Q: The target is a response regulator receiver protein from Sediminispirochaeta.

Target sequence: MLKVFFVDDDTSILNSFRRLLQYYRKQFDFSFFNNGNDAVASDIVPDVLITDAMMPGLSGMDLISLLKERIPGLITIILSGEVGASFPDELGIDYFLEKPCDVEDIIDILEKYEA

Starting nanobody: QVQLQESGGGLVQAGGSLRLSCAASERTISNFAMGWFRQGPGKEREFAAAIRAIRDSTYYADSVKGRFTISRDNDKNTVYLQMNSLKPDDTAVYYCAASRYIRVSSLYSEDNYKYWGQGTQVTVSS

Co-folded model of the target and the binder:
Amino acid sequence: MLKVFFVDDDTSILNSFRRLLQYYRKQFDFSFFNNGNDAVASDIVPDVLITDAMMPGLSGMDLISLLKERIPGLITIILSGEVGASFPDELGIDYFLEKPCDVEDIIDILEKYEA
Amino acid sequence: QVQLQESGGGLVQAGGSLRLSCAASERTISNFAMGWFRQGPGKEREFAAAIRAIRDSTYYADSVKGRFTISRDNDKNTVYLQMNSLKPDDTAVYYCAASRYIRVSSLYSEDNYKYWGQGTQVTVSS
């Protein structure tokens, strides 16, 4: 079962995704964090990171950099409100999702990586 | 880094067919959306076709819909553009491009494609 981190400092976005994604909790193991530091501190080793690009404290880029150092195979997805945002190639970001984001697009990505 | 190289362009008579190939190297394209753009003489570059990163859904400009087919072969790390019923107005340099974006509306804008090939010339004679 894929372990998926969902990180966004906007609590209403997190609660909306928690509600929408509950239907898929038998298929995927979701963990929700409202900040990057809690995601980094977690004892869970994720297979997939879904993170907002802009967050106070650890940004989405910072979070990706820290977690990929520990987890080289981590699949990374950026949620962005800004189209055309530029990120360094060396971060190895796999997917960009524009906000507002369809749950079906998230599920379609996750299903590519099911064993 | 994705390096893209188009091939298969050339001279063809109106009503004919060509198949363009776009070979990728340095990195697999299986998690990228792929697009074809074209630039006719004295014109701005315009969207022609795209294939999504997920489910391989395909999208076309109205001017080519029904005549062009985009496809991909992830085992060969290659994207194709099958062009049928070619018209003189299809004369252009055709560019292959790759994007990390998922949303369909993002795939129509060239600004959302980070990696580009150098282009291949297609000339359709009357």

A: Every structure and every change in binding here is computed, judged from a predicted interface rather than measured.

Q: Numbering each chain sequentially, the first design puts I102V in the binder's CDR3. What does that do?

A: I102 lies against target Y95, L97 and D105. With valine, predicted affinity is higher, and this design becomes the current lead. V102 keeps those neighbours and adds a backbone-to-backbone hydrogen bond with target F96. The shorter side chain probably lets the loop settle closer to that target strand.

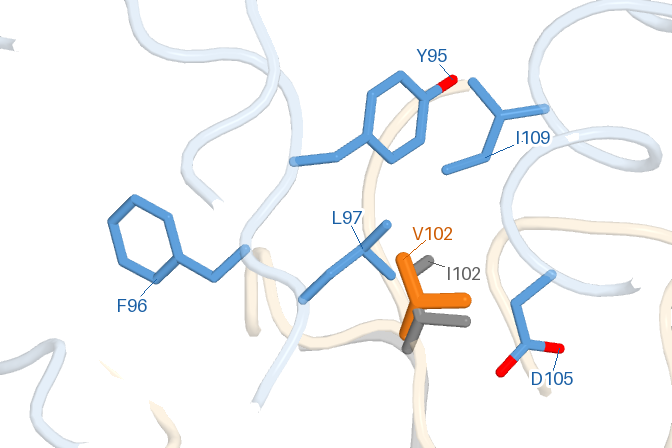
I102V beside target Y95, F96, L97 and D105, with the old side chain gray, the new one orange and target residues blue. These views use one predicted model apiece and draw its polar contacts as dashes; the text counts only contacts that most of the models share.

Q: What about S30G, R100K and Y101N together?

A: In CDR1, S30 makes a backbone hydrogen bond to target K112. In CDR3, R100 forms a salt bridge with target D89 and hydrogen bonds to the I93 and F96 backbones, while Y101 rests against target F96 and E98. Computed binding goes down sharply. The binder cannot be placed reliably, so the cause cannot be traced to any one substitution.

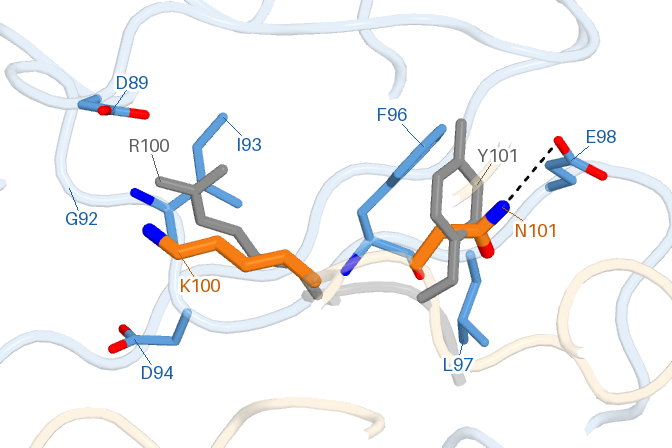
R100K and Y101N with target D89, I93, F96 and E98.

Q: And R52K, R55L and Y101W?

A: Both arginines are in CDR2, facing an acidic target helix: R52 pairs with its D105, and R55 with its D108 and E111. Y101 contacts target F96 and E98. Predicted affinity is far lower, and no dependable binding mode emerges. Weaker charge pairing or the bulkier ring could be responsible.

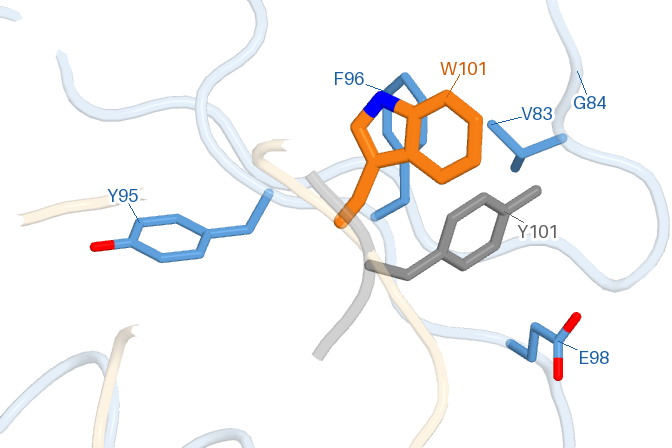
Y101W laid onto the earlier design's pose, near target V83, G84, F96 and E98.

Q: What happens with S30I?

A: This replaces the serine whose backbone bonds to target K112. Computed binding goes down. I30 only grazes K112, and binder R100 loses its salt bridge to target D89. A branched, hydrophobic side chain may shift CDR1 away from its bonding position.

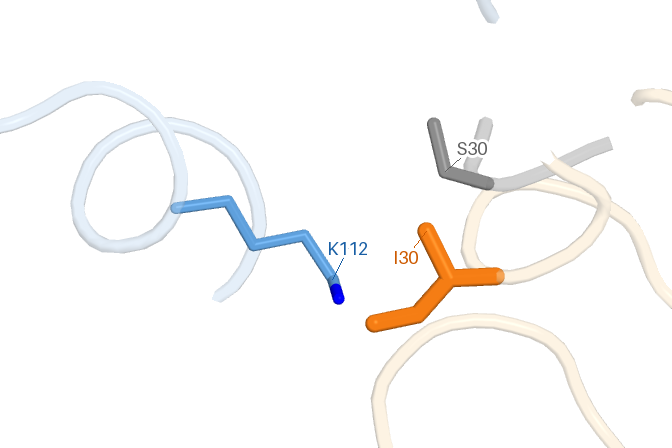
S30I next to target K112.

Q: How does the design with R55K and R103S fare?

A: R55 pairs with target D108 and E111. R103, in CDR3, forms a salt bridge with target E98 and bonds to the E98 and P100 backbones. Predicted affinity is higher, so both substitutions join I102V in the current lead. K55 retains the D108 bridge and S103 hydrogen bonds to E98, although binder Y101 and S106 lose their E98 contacts and binder N31 loses its bond to target Y113. The contacts do not explain the gain or show which substitution supplies it.

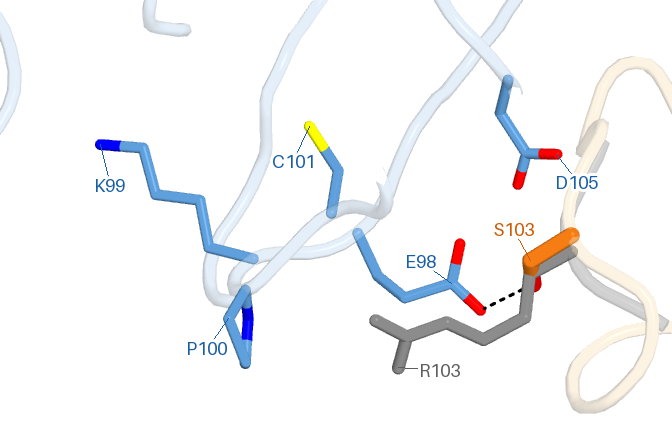
R103S with target E98, P100 and D105.

Q: What does Y115V do?

A: Y115, at the end of CDR3, leans against target D89 and hydrogen bonds to it. Computed binding goes down. Valine makes no lasting contact, and neighbouring K114 loses its links to target F87 and D89, while it and binder N112 pick up bonds to the target G84 backbone. The tyrosine's reach and hydroxyl probably hold this end of the loop at D89.

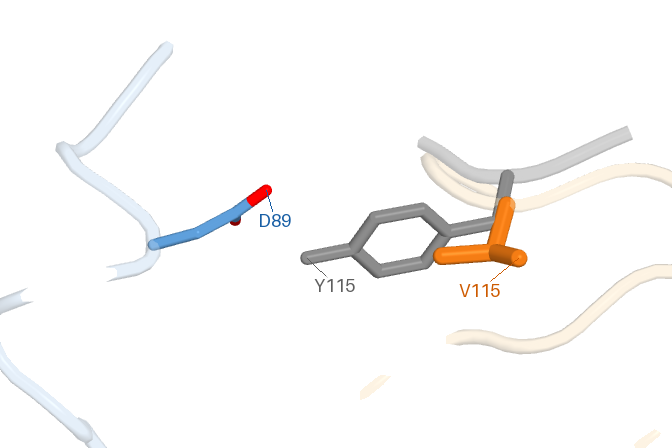
Y115V beside target D89.

Q: And Y115V combined with I54M?

A: I54, in CDR2, sits against D108 and I109 of the target helix, and Y115 engages target D89. Predicted affinity is much lower than for the current lead, and the binder's placement is uncertain. The drop exceeds that for Y115V alone, suggesting that the longer methionine suits the helix poorly, at least in this combination.

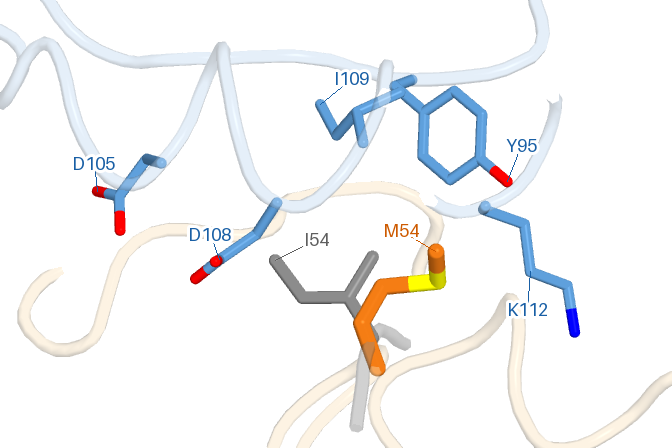
I54M among target Y95, D108, I109 and K112.

Q: What comes of S103G?

A: S103 hydrogen bonds to target E98. With glycine, computed binding goes down. That bond disappears, and G103 only brushes target F96, L97 and D105. CDR2 gains salt bridges, but binder S30, R100 and V102 lose contacts. Removing the hydroxyl and making the loop more flexible may both contribute.

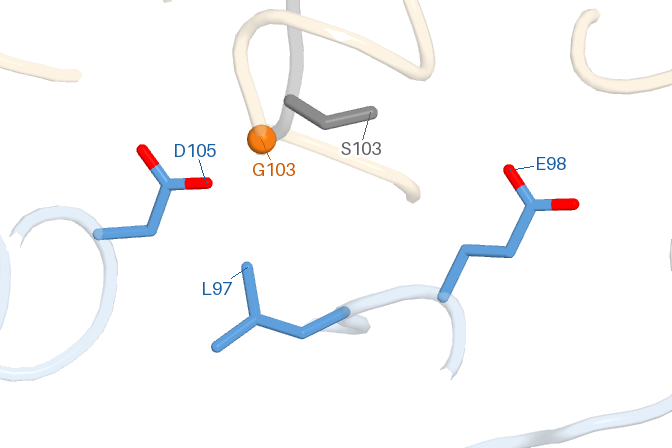
S103G with target L97, E98 and D105.

Q: What about R100T?

A: In the current lead, R100 stretches along target D94, Y95 and F96 and bonds to the I93 and F96 backbones. Predicted affinity is lower with threonine. Of those contacts, only the backbone bond to F96 survives, and new ones from binder N31 and I54 do not compensate. Threonine is probably too short to cover this stretch.

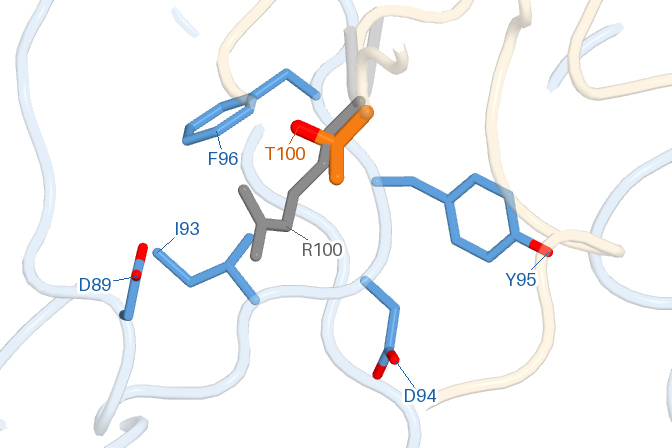
R100T with target I93, D94, Y95 and F96.

Q: And S105Y, also in CDR3?

A: Binder S105 has only glancing contact with target E98. Computed binding goes down. Tyrosine engages E98 no better, while binder I54 gains contact with target Y95. These contacts offer no clear reason for the loss.

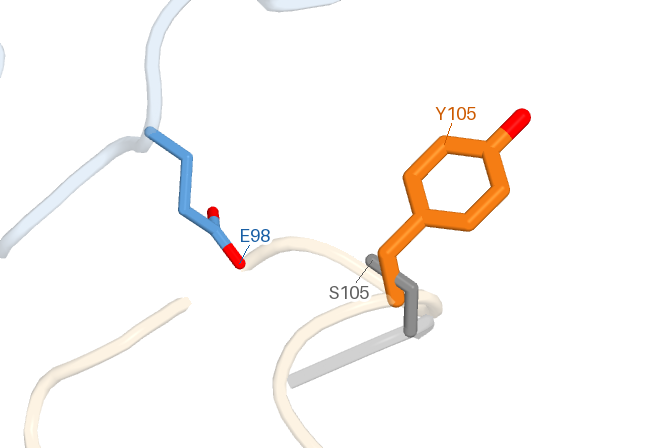
S105Y near target E98.

Q: How does N31E turn out?

A: N31, in CDR1, lies against target Y95 and hydrogen bonds to target K112. Predicted affinity is far lower. Glutamate hardly reaches either residue, and binder R100, V102 and Y115 also lose contacts. The nearby lysine yields no salt bridge; perhaps the longer side chain fits badly, or target D94 repels its charge.

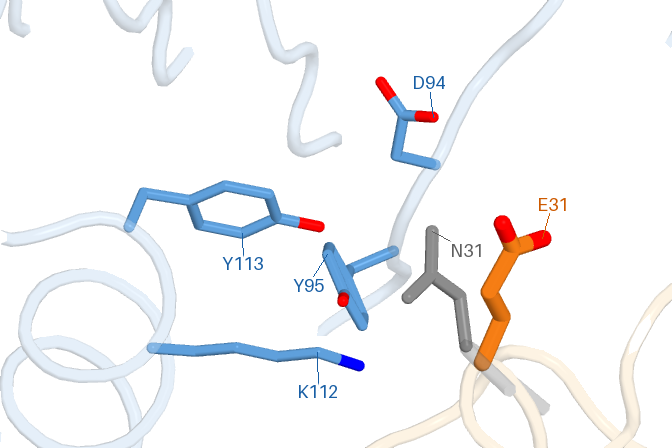
N31E with target D94, Y95, K112 and Y113.

Q: What about Y101S, V102I and D111S together?

A: Y101 contacts target G84 and F96, bonding to the G84 backbone. V102 nestles among target Y95, L97, D105 and I109, and binder D111 skims G84. Computed binding goes down steeply. S101 scarcely meets F96, I102 keeps the valine's contacts, and S111 just reaches target V83. Losing the aromatic ring is a plausible cause, but this design also reverses the favorable I102V, so the effects cannot be separated.

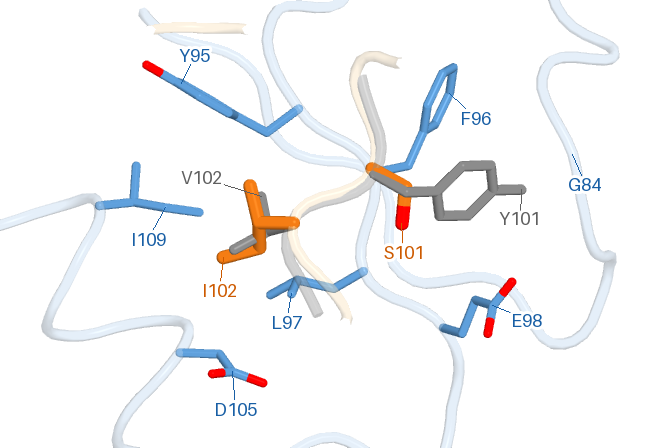
V102I and Y101S with target G84, Y95, F96 and L97.

Q: What does I54V do?

A: I54 touches target D108 and I109. Predicted affinity is higher, and V54 enters the current lead. Valine keeps both contacts, while new salt bridges join binder R52 to target D108 and binder K55 to target E111. Binder N31 also regains its bond to target Y113. A smaller side chain seems to let its neighbours draw nearer the helix.

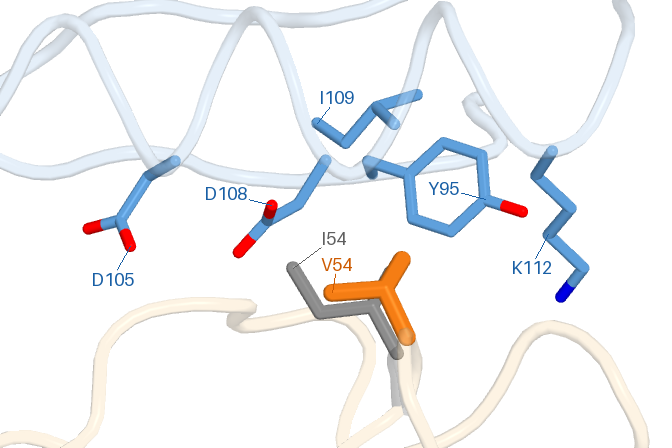
I54V with target D105, D108, I109 and K112.

Q: And R52H?

A: R52 now forms salt bridges with target D105 and D108. Computed binding goes down. Histidine finds no stable partner, and binder N31 loses its hydrogen bonds, though V54 gains some contact. Shorter and mostly uncharged, histidine probably cannot replace arginine between these acidic groups.

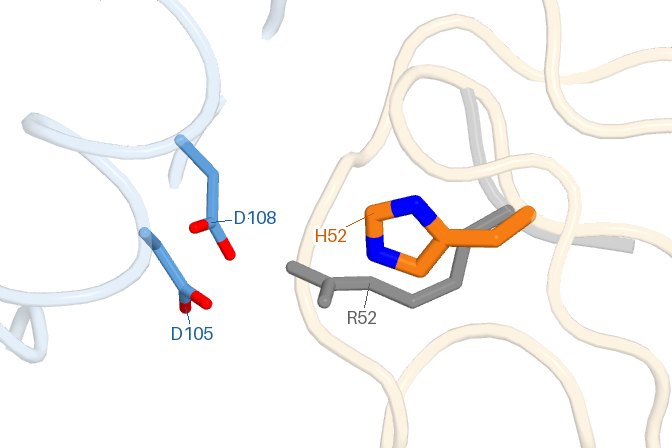
R52H beside target D105 and D108.

Q: What happens with R100K on its own?

A: R100 runs along target D94, Y95 and F96, bonding to the I93 and F96 backbones. Predicted affinity is essentially unchanged, and the current lead keeps arginine. Lysine preserves both bonds and still rests on F96, so a long, positive side chain appears sufficient. This hints that the earlier drop with S30G and Y101N owes more to those substitutions, though the background differs.

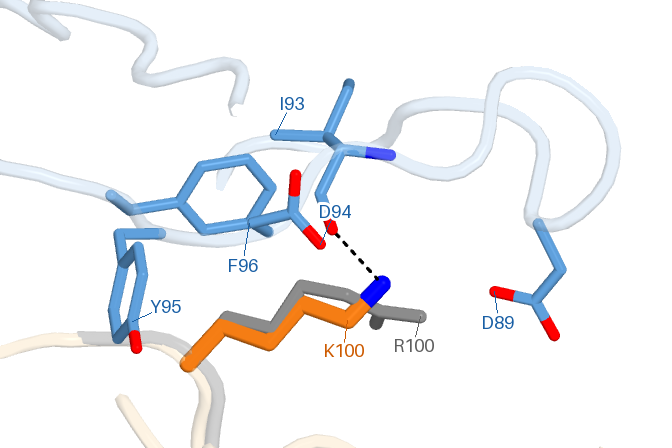
R100K with target I93, D94, Y95 and F96.

Q: And S106N?

A: S106, in CDR3, sits at the fringe of target E98. Computed binding stays about level, so the substitution is not carried forward. N106 hydrogen bonds to E98, but binder S103 switches from E98 to target D105, which binder V102 stops touching. The exchanges may simply cancel.

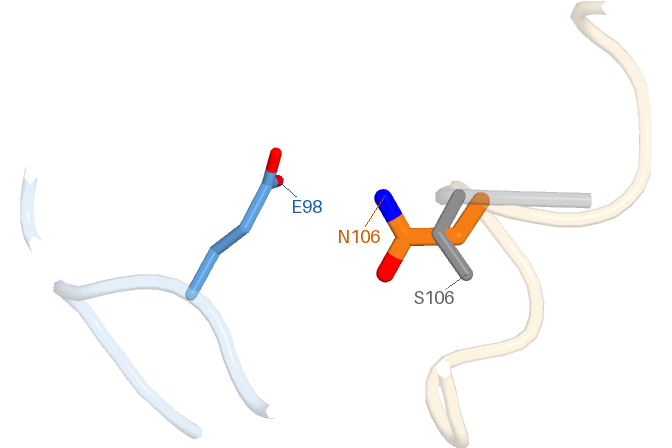
S106N near target E98.

Q: What about S109R, D111S and N112S?

A: None of these CDR3 residues has a persistent target contact in the current lead. Computed binding goes up, and all three substitutions are kept. R109 lies against target V83 and forms a salt bridge with target E98. S111 lightly touches target V83 and G84, and S112 stays free. Arginine's reach and charge are the likeliest explanation, though no design isolates it.

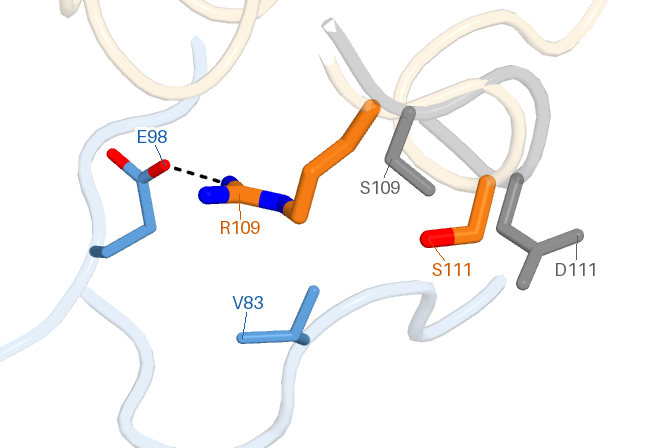
S109R and D111S with target V83 and E98.

Q: How do S103G and S105V do together?

A: S103 hydrogen bonds to target E98, which binder S105 only skirts. Predicted affinity is lower. G103 has faint contact with target D105, V105 has no consistent partner, and binder Q1 loses a backbone bond to target D89. Binder S106 now bonds to E98 and Y101 reaches target V83, without making up the difference. As with S103G alone, the missing serine probably matters.

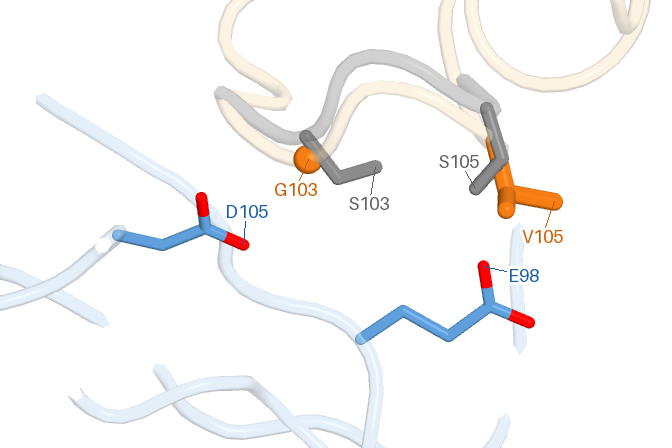
S103G and S105V with target E98 and D105.

Q: Which design is best overall?

A: The one carrying I54V, R55K, I102V, R103S, S109R, D111S and N112S. Its predicted affinity is far higher than the starting nanobody's, and its interface is modelled with confidence.

Final sequence: QVQLQESGGGLVQAGGSLRLSCAASERTISNFAMGWFRQGPGKEREFAAAIRAVKDSTYYADSVKGRFTISRDNDKNTVYLQMNSLKPDDTAVYYCAASRYVSVSSLYRESSYKYWGQGTQVTVSS

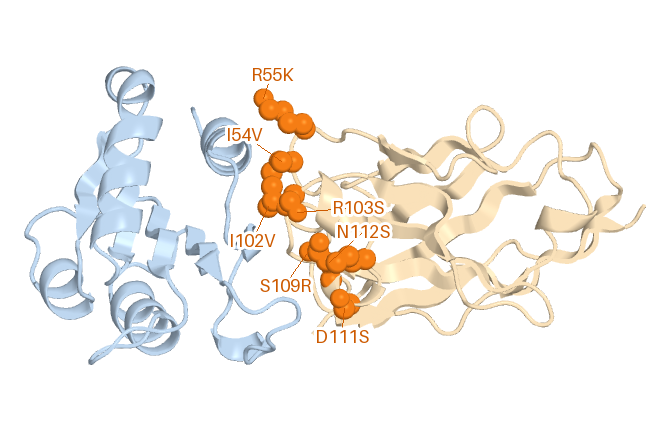
The whole final complex, with the target pale blue, the binder pale orange and side chains that differ from the start as orange spheres.

Q: What does this target want from a binder?

A: The predictions favor a CDR3 that pairs its backbone with target F96. Around that pairing, they prefer a long, positive residue at binder position 100, tyrosine at 101, compact valine at 102, and serine over glycine at 103.

Against the acidic target helix, they favor valine at binder position 54, flanked by arginine at 52 and a positive residue at 55. Binder S30 and N31 hold the region around target K112, while binder K114 and Y115 engage target D89. Arginine at binder position 109 probably extends the interface to target V83 and E98.

They disfavor glutamate at binder position 31, histidine at 52, added bulk at 30 or 105, and short side chains at 100 or 115. Replacing binder Y101 or lengthening residue 54 also looks risky, although that evidence comes only from combined substitutions.